Minibinder design against a Myxococcales four helix bundle protein

The target was a four helix bundle protein from a Myxococcales bacterium, possibly a single domain of it.

Target sequence: MSLRIQTTALEVISLLRPLMPRLRRFDSSLANQIARSASSVALNIGEGEHSSGGTRRQRYLSAAGSANETCSALKVALAWGYLQRQDCEVLFQRLDHILAVLWKLTRTA

Starting binder sequence: QLSRYRRLVESVEILIMAFEMREADELLERAKKALDSGDEAGFQEALASILRRLAEDHPDVFEDLAGLVDEDDELKEIFESVREEVRRRRA

All structures and binding outcomes described here came from computation, and none was measured in an experiment.

Round 1 tried I14V+F19Y in the binder's first helix, where I14 lay against target L10 and L43, and F19 against target A35 and R36. The pair was predicted to impair binding severely. V14 kept both partners, but Y19 traded its packing on target R36 for a hydrogen bond to that residue's backbone, and binder M17 lost touch with target R17. Looser nonpolar packing may have been responsible, though the two changes could not be separated.

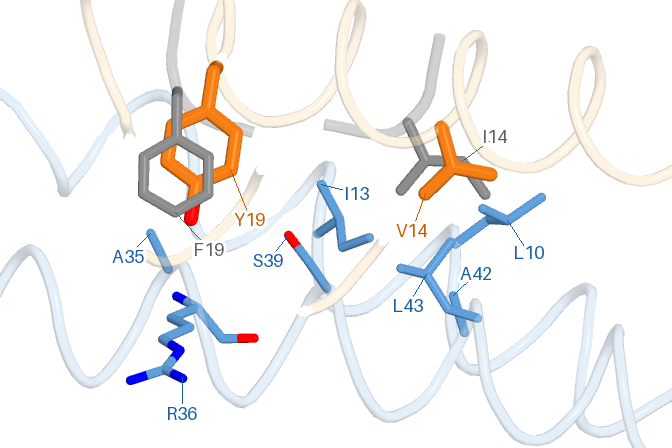
I14V+F19Y near target L10, A35, R36 and L43, with old side chains in gray, new ones in orange and target residues in blue. Throughout, dashed lines are the polar contacts of just the one model drawn; a bond that most other predictions lack is treated as absent in the text.

Round 2 made M17W+E20L. Binder M17, in helix 1, rested on target I13 and R17, while E20, in the following loop, formed a salt bridge with target R24. The modelled interface deteriorated. W17 spread across target L10, I13, S14 and R17, with a backbone hydrogen bond to R17, but L20 only grazed that arginine, and binder F19 came away from target R36. The broader reach of tryptophan apparently did not make up for the disturbance around it.

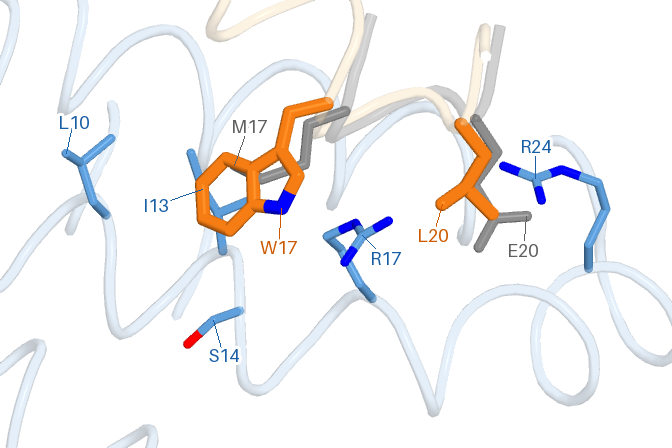
M17W+E20L beside target L10, I13, S14, R17 and R24.

Round 3 tested D60G in binder helix 4, where the aspartate both leaned on target R36 and formed a salt bridge with it. The result was a predicted loss. G60 was left with a backbone hydrogen bond to the arginine. Removing the negative charge was a likely cause, and glycine also tends to destabilize helices.

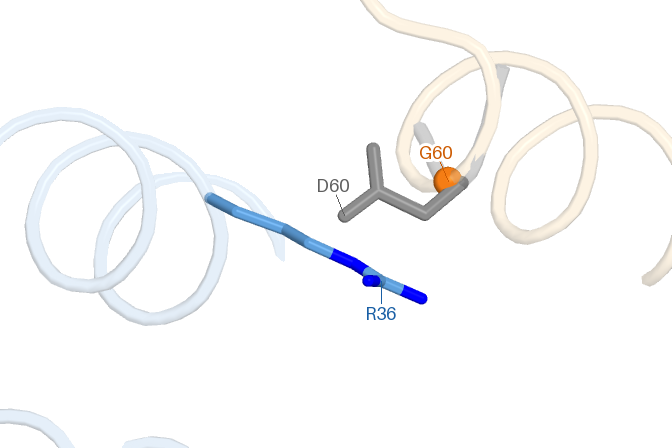
D60G next to target R36.

Round 4 introduced L65Y, also in helix 4, at a leucine that only brushed target L43. This was predicted to impair binding. Y65 settled against target L43, and binder L68 gained packing and a backbone hydrogen bond with target R59, but the salt bridge from binder R7 to target E47 disappeared. The larger ring may have shifted the binder enough to cost it a more valuable interaction.

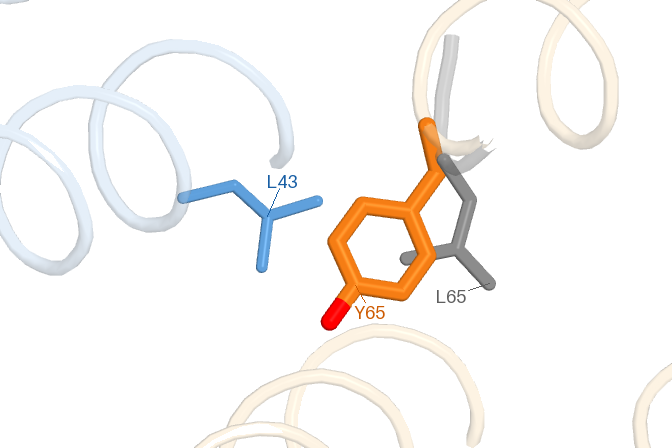
L65Y alongside target L43.

Round 5 combined E20Q+R22E. Binder E20 had its salt bridge to target R24, whereas R22, in binder helix 2, had no lasting contact with the target. The modelled interface improved, and this became the working design. Q20 made a hydrogen bond to the backbone of target R17, while E22 also lacked a steady partner. A neutral amide may have suited the loop better, or removing R22 may have eased repulsion from this arginine-rich face of the target. Neither change was tested alone.

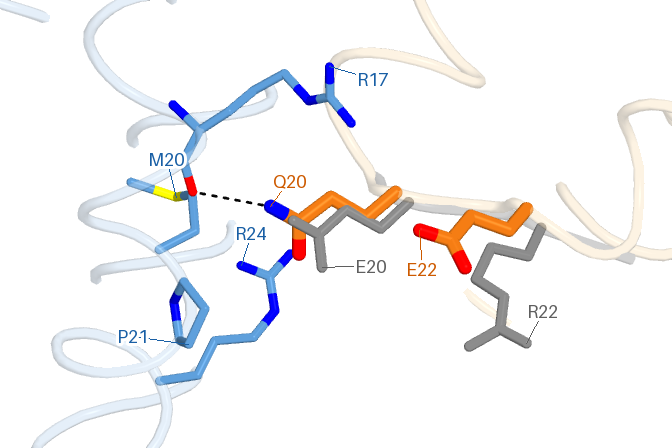
E20Q+R22E with target R17, M20, P21 and R24.

Round 6 applied R7A+L68T. In binder helix 1, R7 formed a salt bridge with target E47 and lay against H50; in helix 4, L68 covered target L43 and E47. A large predicted loss followed. A7 had no stable contact, T68 scarcely reached target E47, and binder L15 lost its hold on target L43. The shorter side chains probably left this end of the site poorly anchored, though each one's share was unclear.

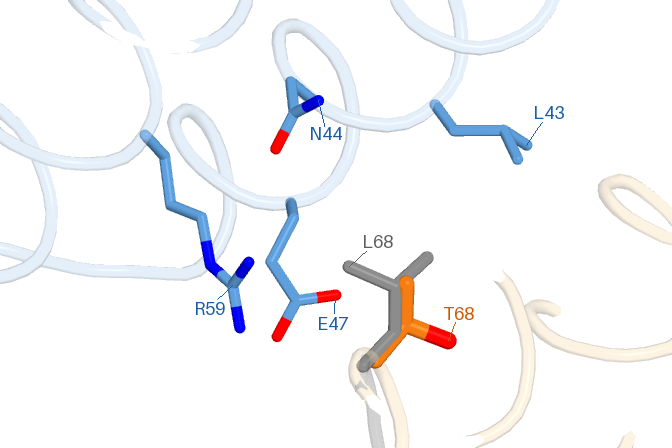
The L68T change among target L43, N44, E47 and R59.

Round 7 made R7N alone, again replacing the arginine that engaged target E47 and H50. The modelled interface deteriorated sharply. N7 still lay against target H50 and even hydrogen-bonded to it, but the salt bridge was gone. This suggested that much of the arginine's value lay in carrying a positive charge out to target E47.

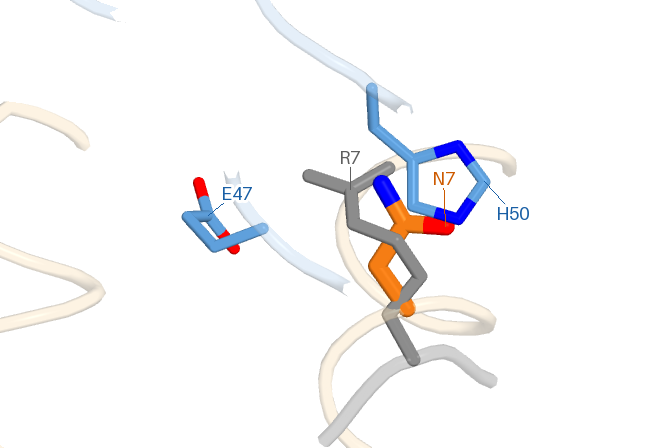
R7N facing target E47 and H50.

Round 8 tried S11I in helix 1, where the serine made only glancing contact with target L43. The change was predicted to impair binding greatly. The binder could no longer be placed reliably on the target, so no new contacts were available to explain the result. One possibility was that isoleucine, which branches close to the backbone, fitted badly here.

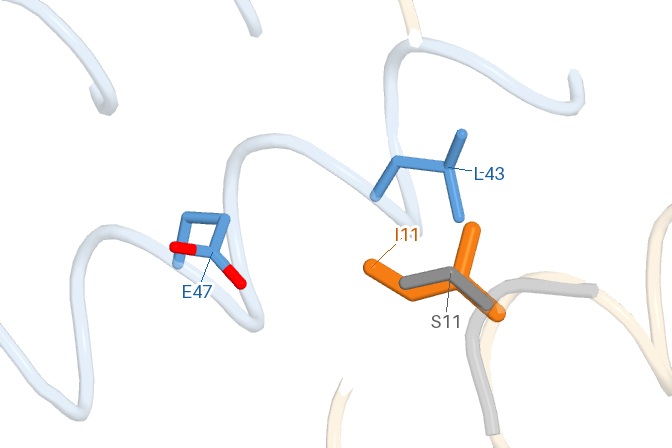
S11I laid onto the earlier design's pose, near target L43 and E47.

Round 9 tested D60T, replacing the aspartate that packed and paired with target R36. The predicted loss was large. T60 hardly touched the arginine. As with glycine, the missing charge was a plausible cause, although the contacts did not establish why threonine fared worse.

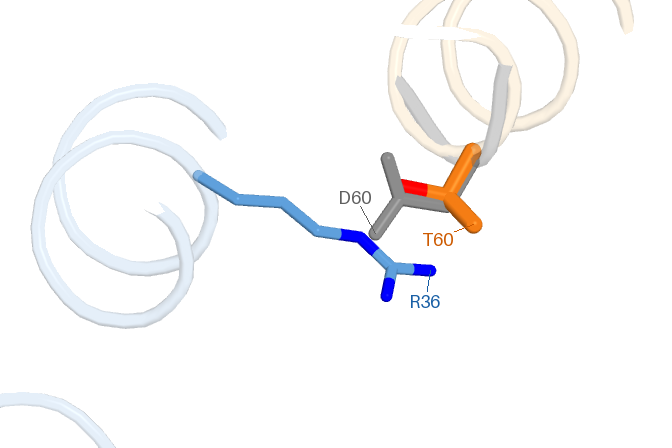
D60T beside target R36.

Round 10 made D64W, one turn further along helix 4, at another aspartate salt-bridged to target R36. The modelled interface deteriorated badly, and no trustworthy arrangement of the complex emerged. Exchanging a small acid for a bulky ring would remove a charge pair and might crowd the interface, but there were no dependable contacts to confirm either idea.

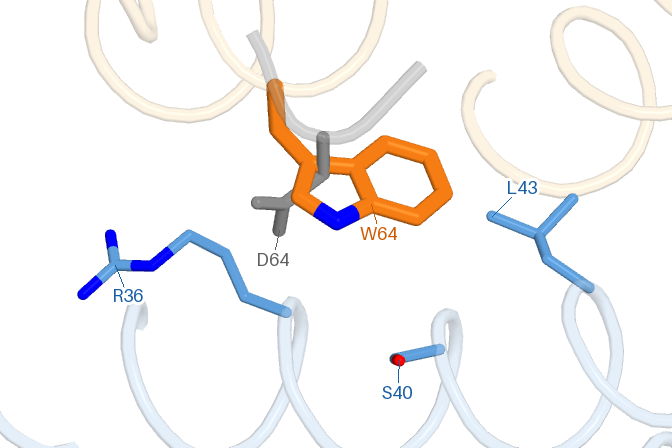
D64W with target R36, S40 and L43.

Round 11 brought A18S+F19V to the end of helix 1. Binder A18 lightly touched target I13, A35 and S39, and F19 rested on target A35 and R36. Together they gave a large predicted loss, leaving the binder's position uncertain. A hydroxyl in a partly nonpolar spot, the loss of the aromatic ring, or both could have been responsible.

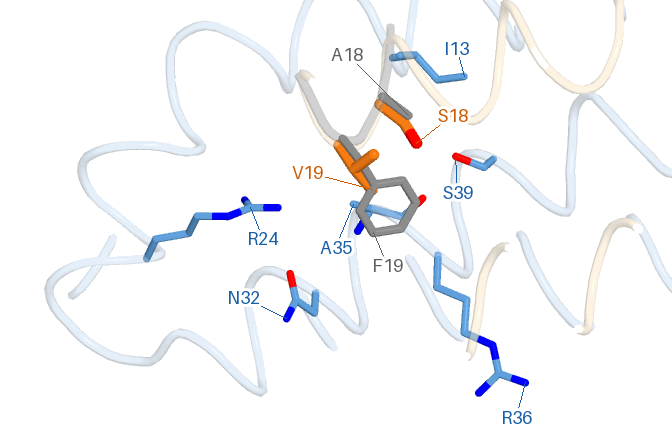
A18S+F19V laid onto the earlier design's pose, near target I13, A35, R36 and S39.

Round 12 tried S11Y, at the serine that just reached target L43. This was predicted to improve binding, and it joined E20Q+R22E in the working design. Y11 lay across target L43, G46 and E47, hydrogen-bonding to both the backbone and side chain of E47. Because target G46 has no side chain, it probably left room for a flat ring with a polar tip. Given the isoleucine result, shape and hydrogen bonding seemed to matter more than added bulk.

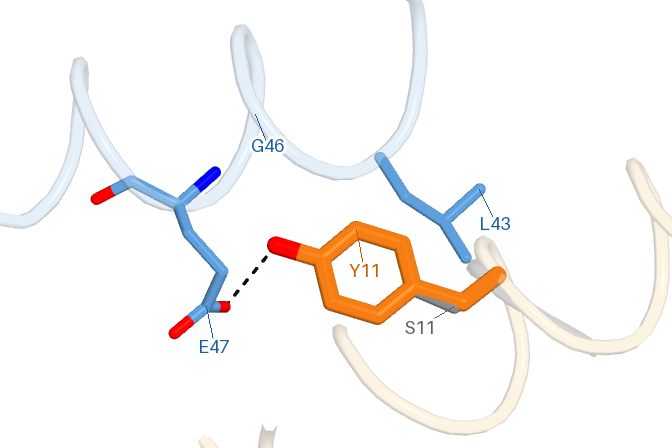
S11Y against target L43, G46 and E47.

Round 13 made D60E, lengthening the acid that lay on target R36 and formed a salt bridge with it. Predicted binding was essentially unchanged, and the working design kept D60. E60 still rested against the arginine, though without the salt bridge. Set beside glycine and threonine, this suggested that a nearby negative charge mattered more than one exact pairing geometry.

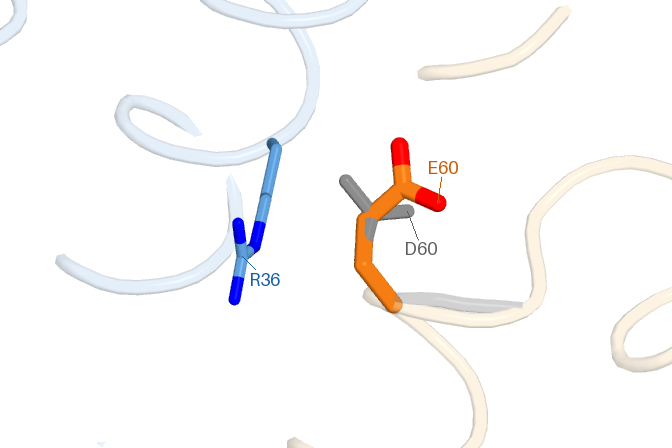
D60E next to target R36.

Round 14 tested Q20Y in the loop, where the glutamine by then touched target M20 and hydrogen-bonded to target R24. The modelled interface held about level, so Q20 stayed. Y20 lay against target R17 and P21 and bonded to the backbone of R17. Binder M17 gained a backbone hydrogen bond to that same arginine, while binder I14 lost contact with target A42. The loop seemed to have exchanged one set of contacts for another of similar worth.

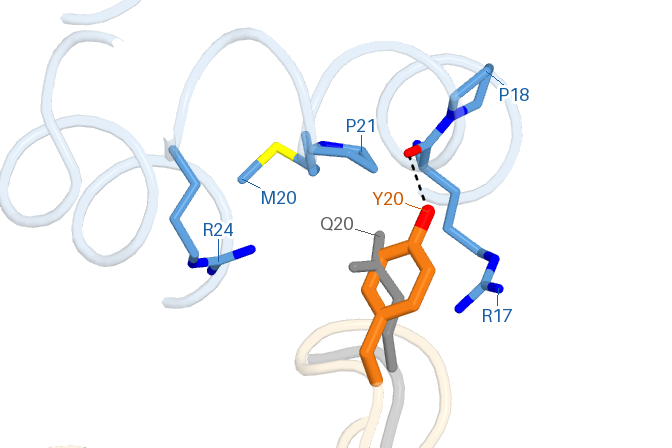
Q20Y among target R17, P18, M20, P21 and R24.

Round 15 introduced A18G, at an alanine in faint contact with target I13, R24, A35 and S39. It was predicted to impair binding severely. G18 still skimmed all of these but R24, and binder M17 gained a backbone hydrogen bond to target R17. Such small differences did not explain the size of the loss. The methyl group may have filled a tight space, or glycine may have loosened the end of helix 1.

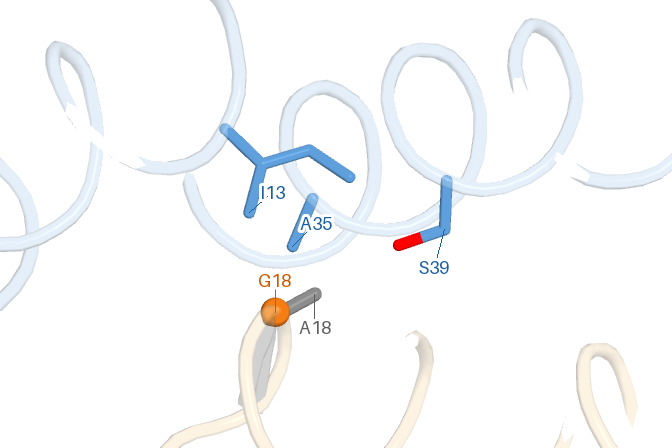
A18G near target I13, A35 and S39.

Round 16 made F19M, replacing the ring that sat on target A35 and R36. The modelled interface deteriorated. M19 retained contact with target A35 but not R36. A flat phenyl ring probably covered the arginine's side chain better than a flexible methionine did, and the same packing had vanished in the round that included F19Y.

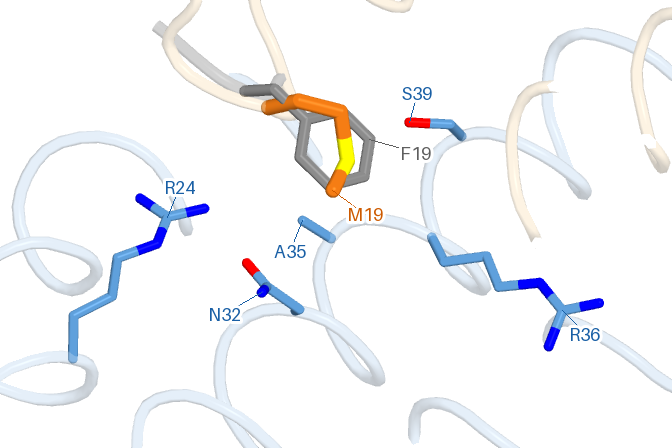
F19M with target R24, N32, A35, R36 and S39.

Round 17 paired R7S+Y11N. Binder R7 had its salt bridge to target E47 and its contact with H50, while Y11 covered target L43, G46 and E47 and hydrogen-bonded to the last. The outcome was a predicted loss. Both new residues hydrogen-bonded to target E47, and N11 still touched target L43. These small polar groups apparently could not replace the charge pair and the ring together.

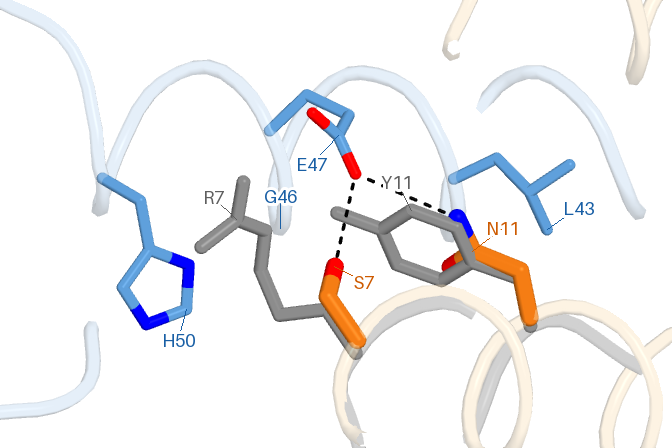
R7S+Y11N beside target L43, G46, E47 and H50.

Round 18 tried D60E+G67R in helix 4, where D60 packed and paired with target R36, and G67 only skirted target R59. Predicted binding stayed about the same, and neither change was kept. E60 formed a salt bridge with target R36, while R67 brought its own positive charge close to that residue. Since D60E alone had also been neutral, G67R seemed to add little, with any repulsion perhaps offset by the salt bridge.

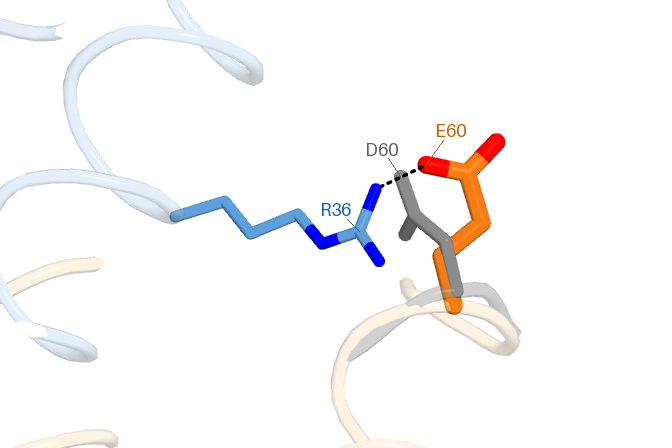
The D60E change alongside target R36.

The best design overall was the working design from round 12, carrying S11Y+E20Q+R22E. It showed a large predicted gain over the starting binder, and its interface was modelled with confidence.

Final binder sequence: QLSRYRRLVEYVEILIMAFQMEEADELLERAKKALDSGDEAGFQEALASILRRLAEDHPDVFEDLAGLVDEDDELKEIFESVREEVRRRRA

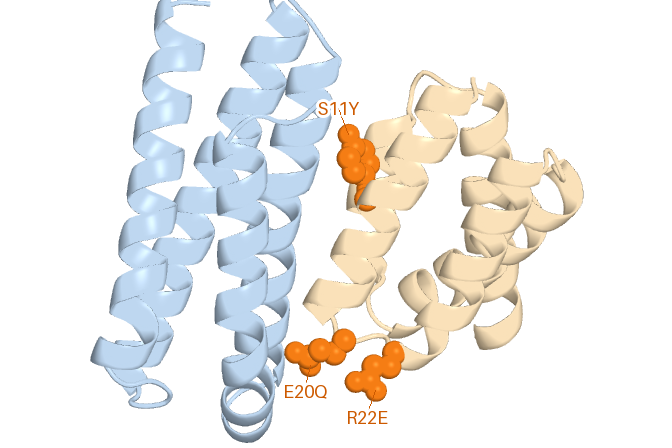
The whole final complex, with the target in pale blue, the binder in pale orange and the side chains that differ from the start as orange spheres.

Overall, the predictions favored a binder with a nonpolar center flanked by complementary charges. In helix 1, binder I14, L15 and M17 covered a patch formed by target L10, I13, R17, A42 and L43, with binder L68 contributing from helix 4. On one side, target E47 and H50 were best served by a long, positive arginine at binder position 7, together with a tyrosine at 11 that lay over target G46 and bonded to E47. On the other, target R36 favored acids at binder positions 60 and 64, either aspartate or glutamate serving at 60, with binder V61 and the phenyl ring of F19 packed against it. Binder position 18 did best as alanine, while loop position 20 accepted glutamine or tyrosine.

The predictions argued against removing the charges at binder positions 7, 60 and 64, placing glycine at helical positions 18 or 60, or replacing F19. They also disfavored isoleucine at binder position 11 and tyrosine at 65, where added contact came at the expense of an existing salt bridge.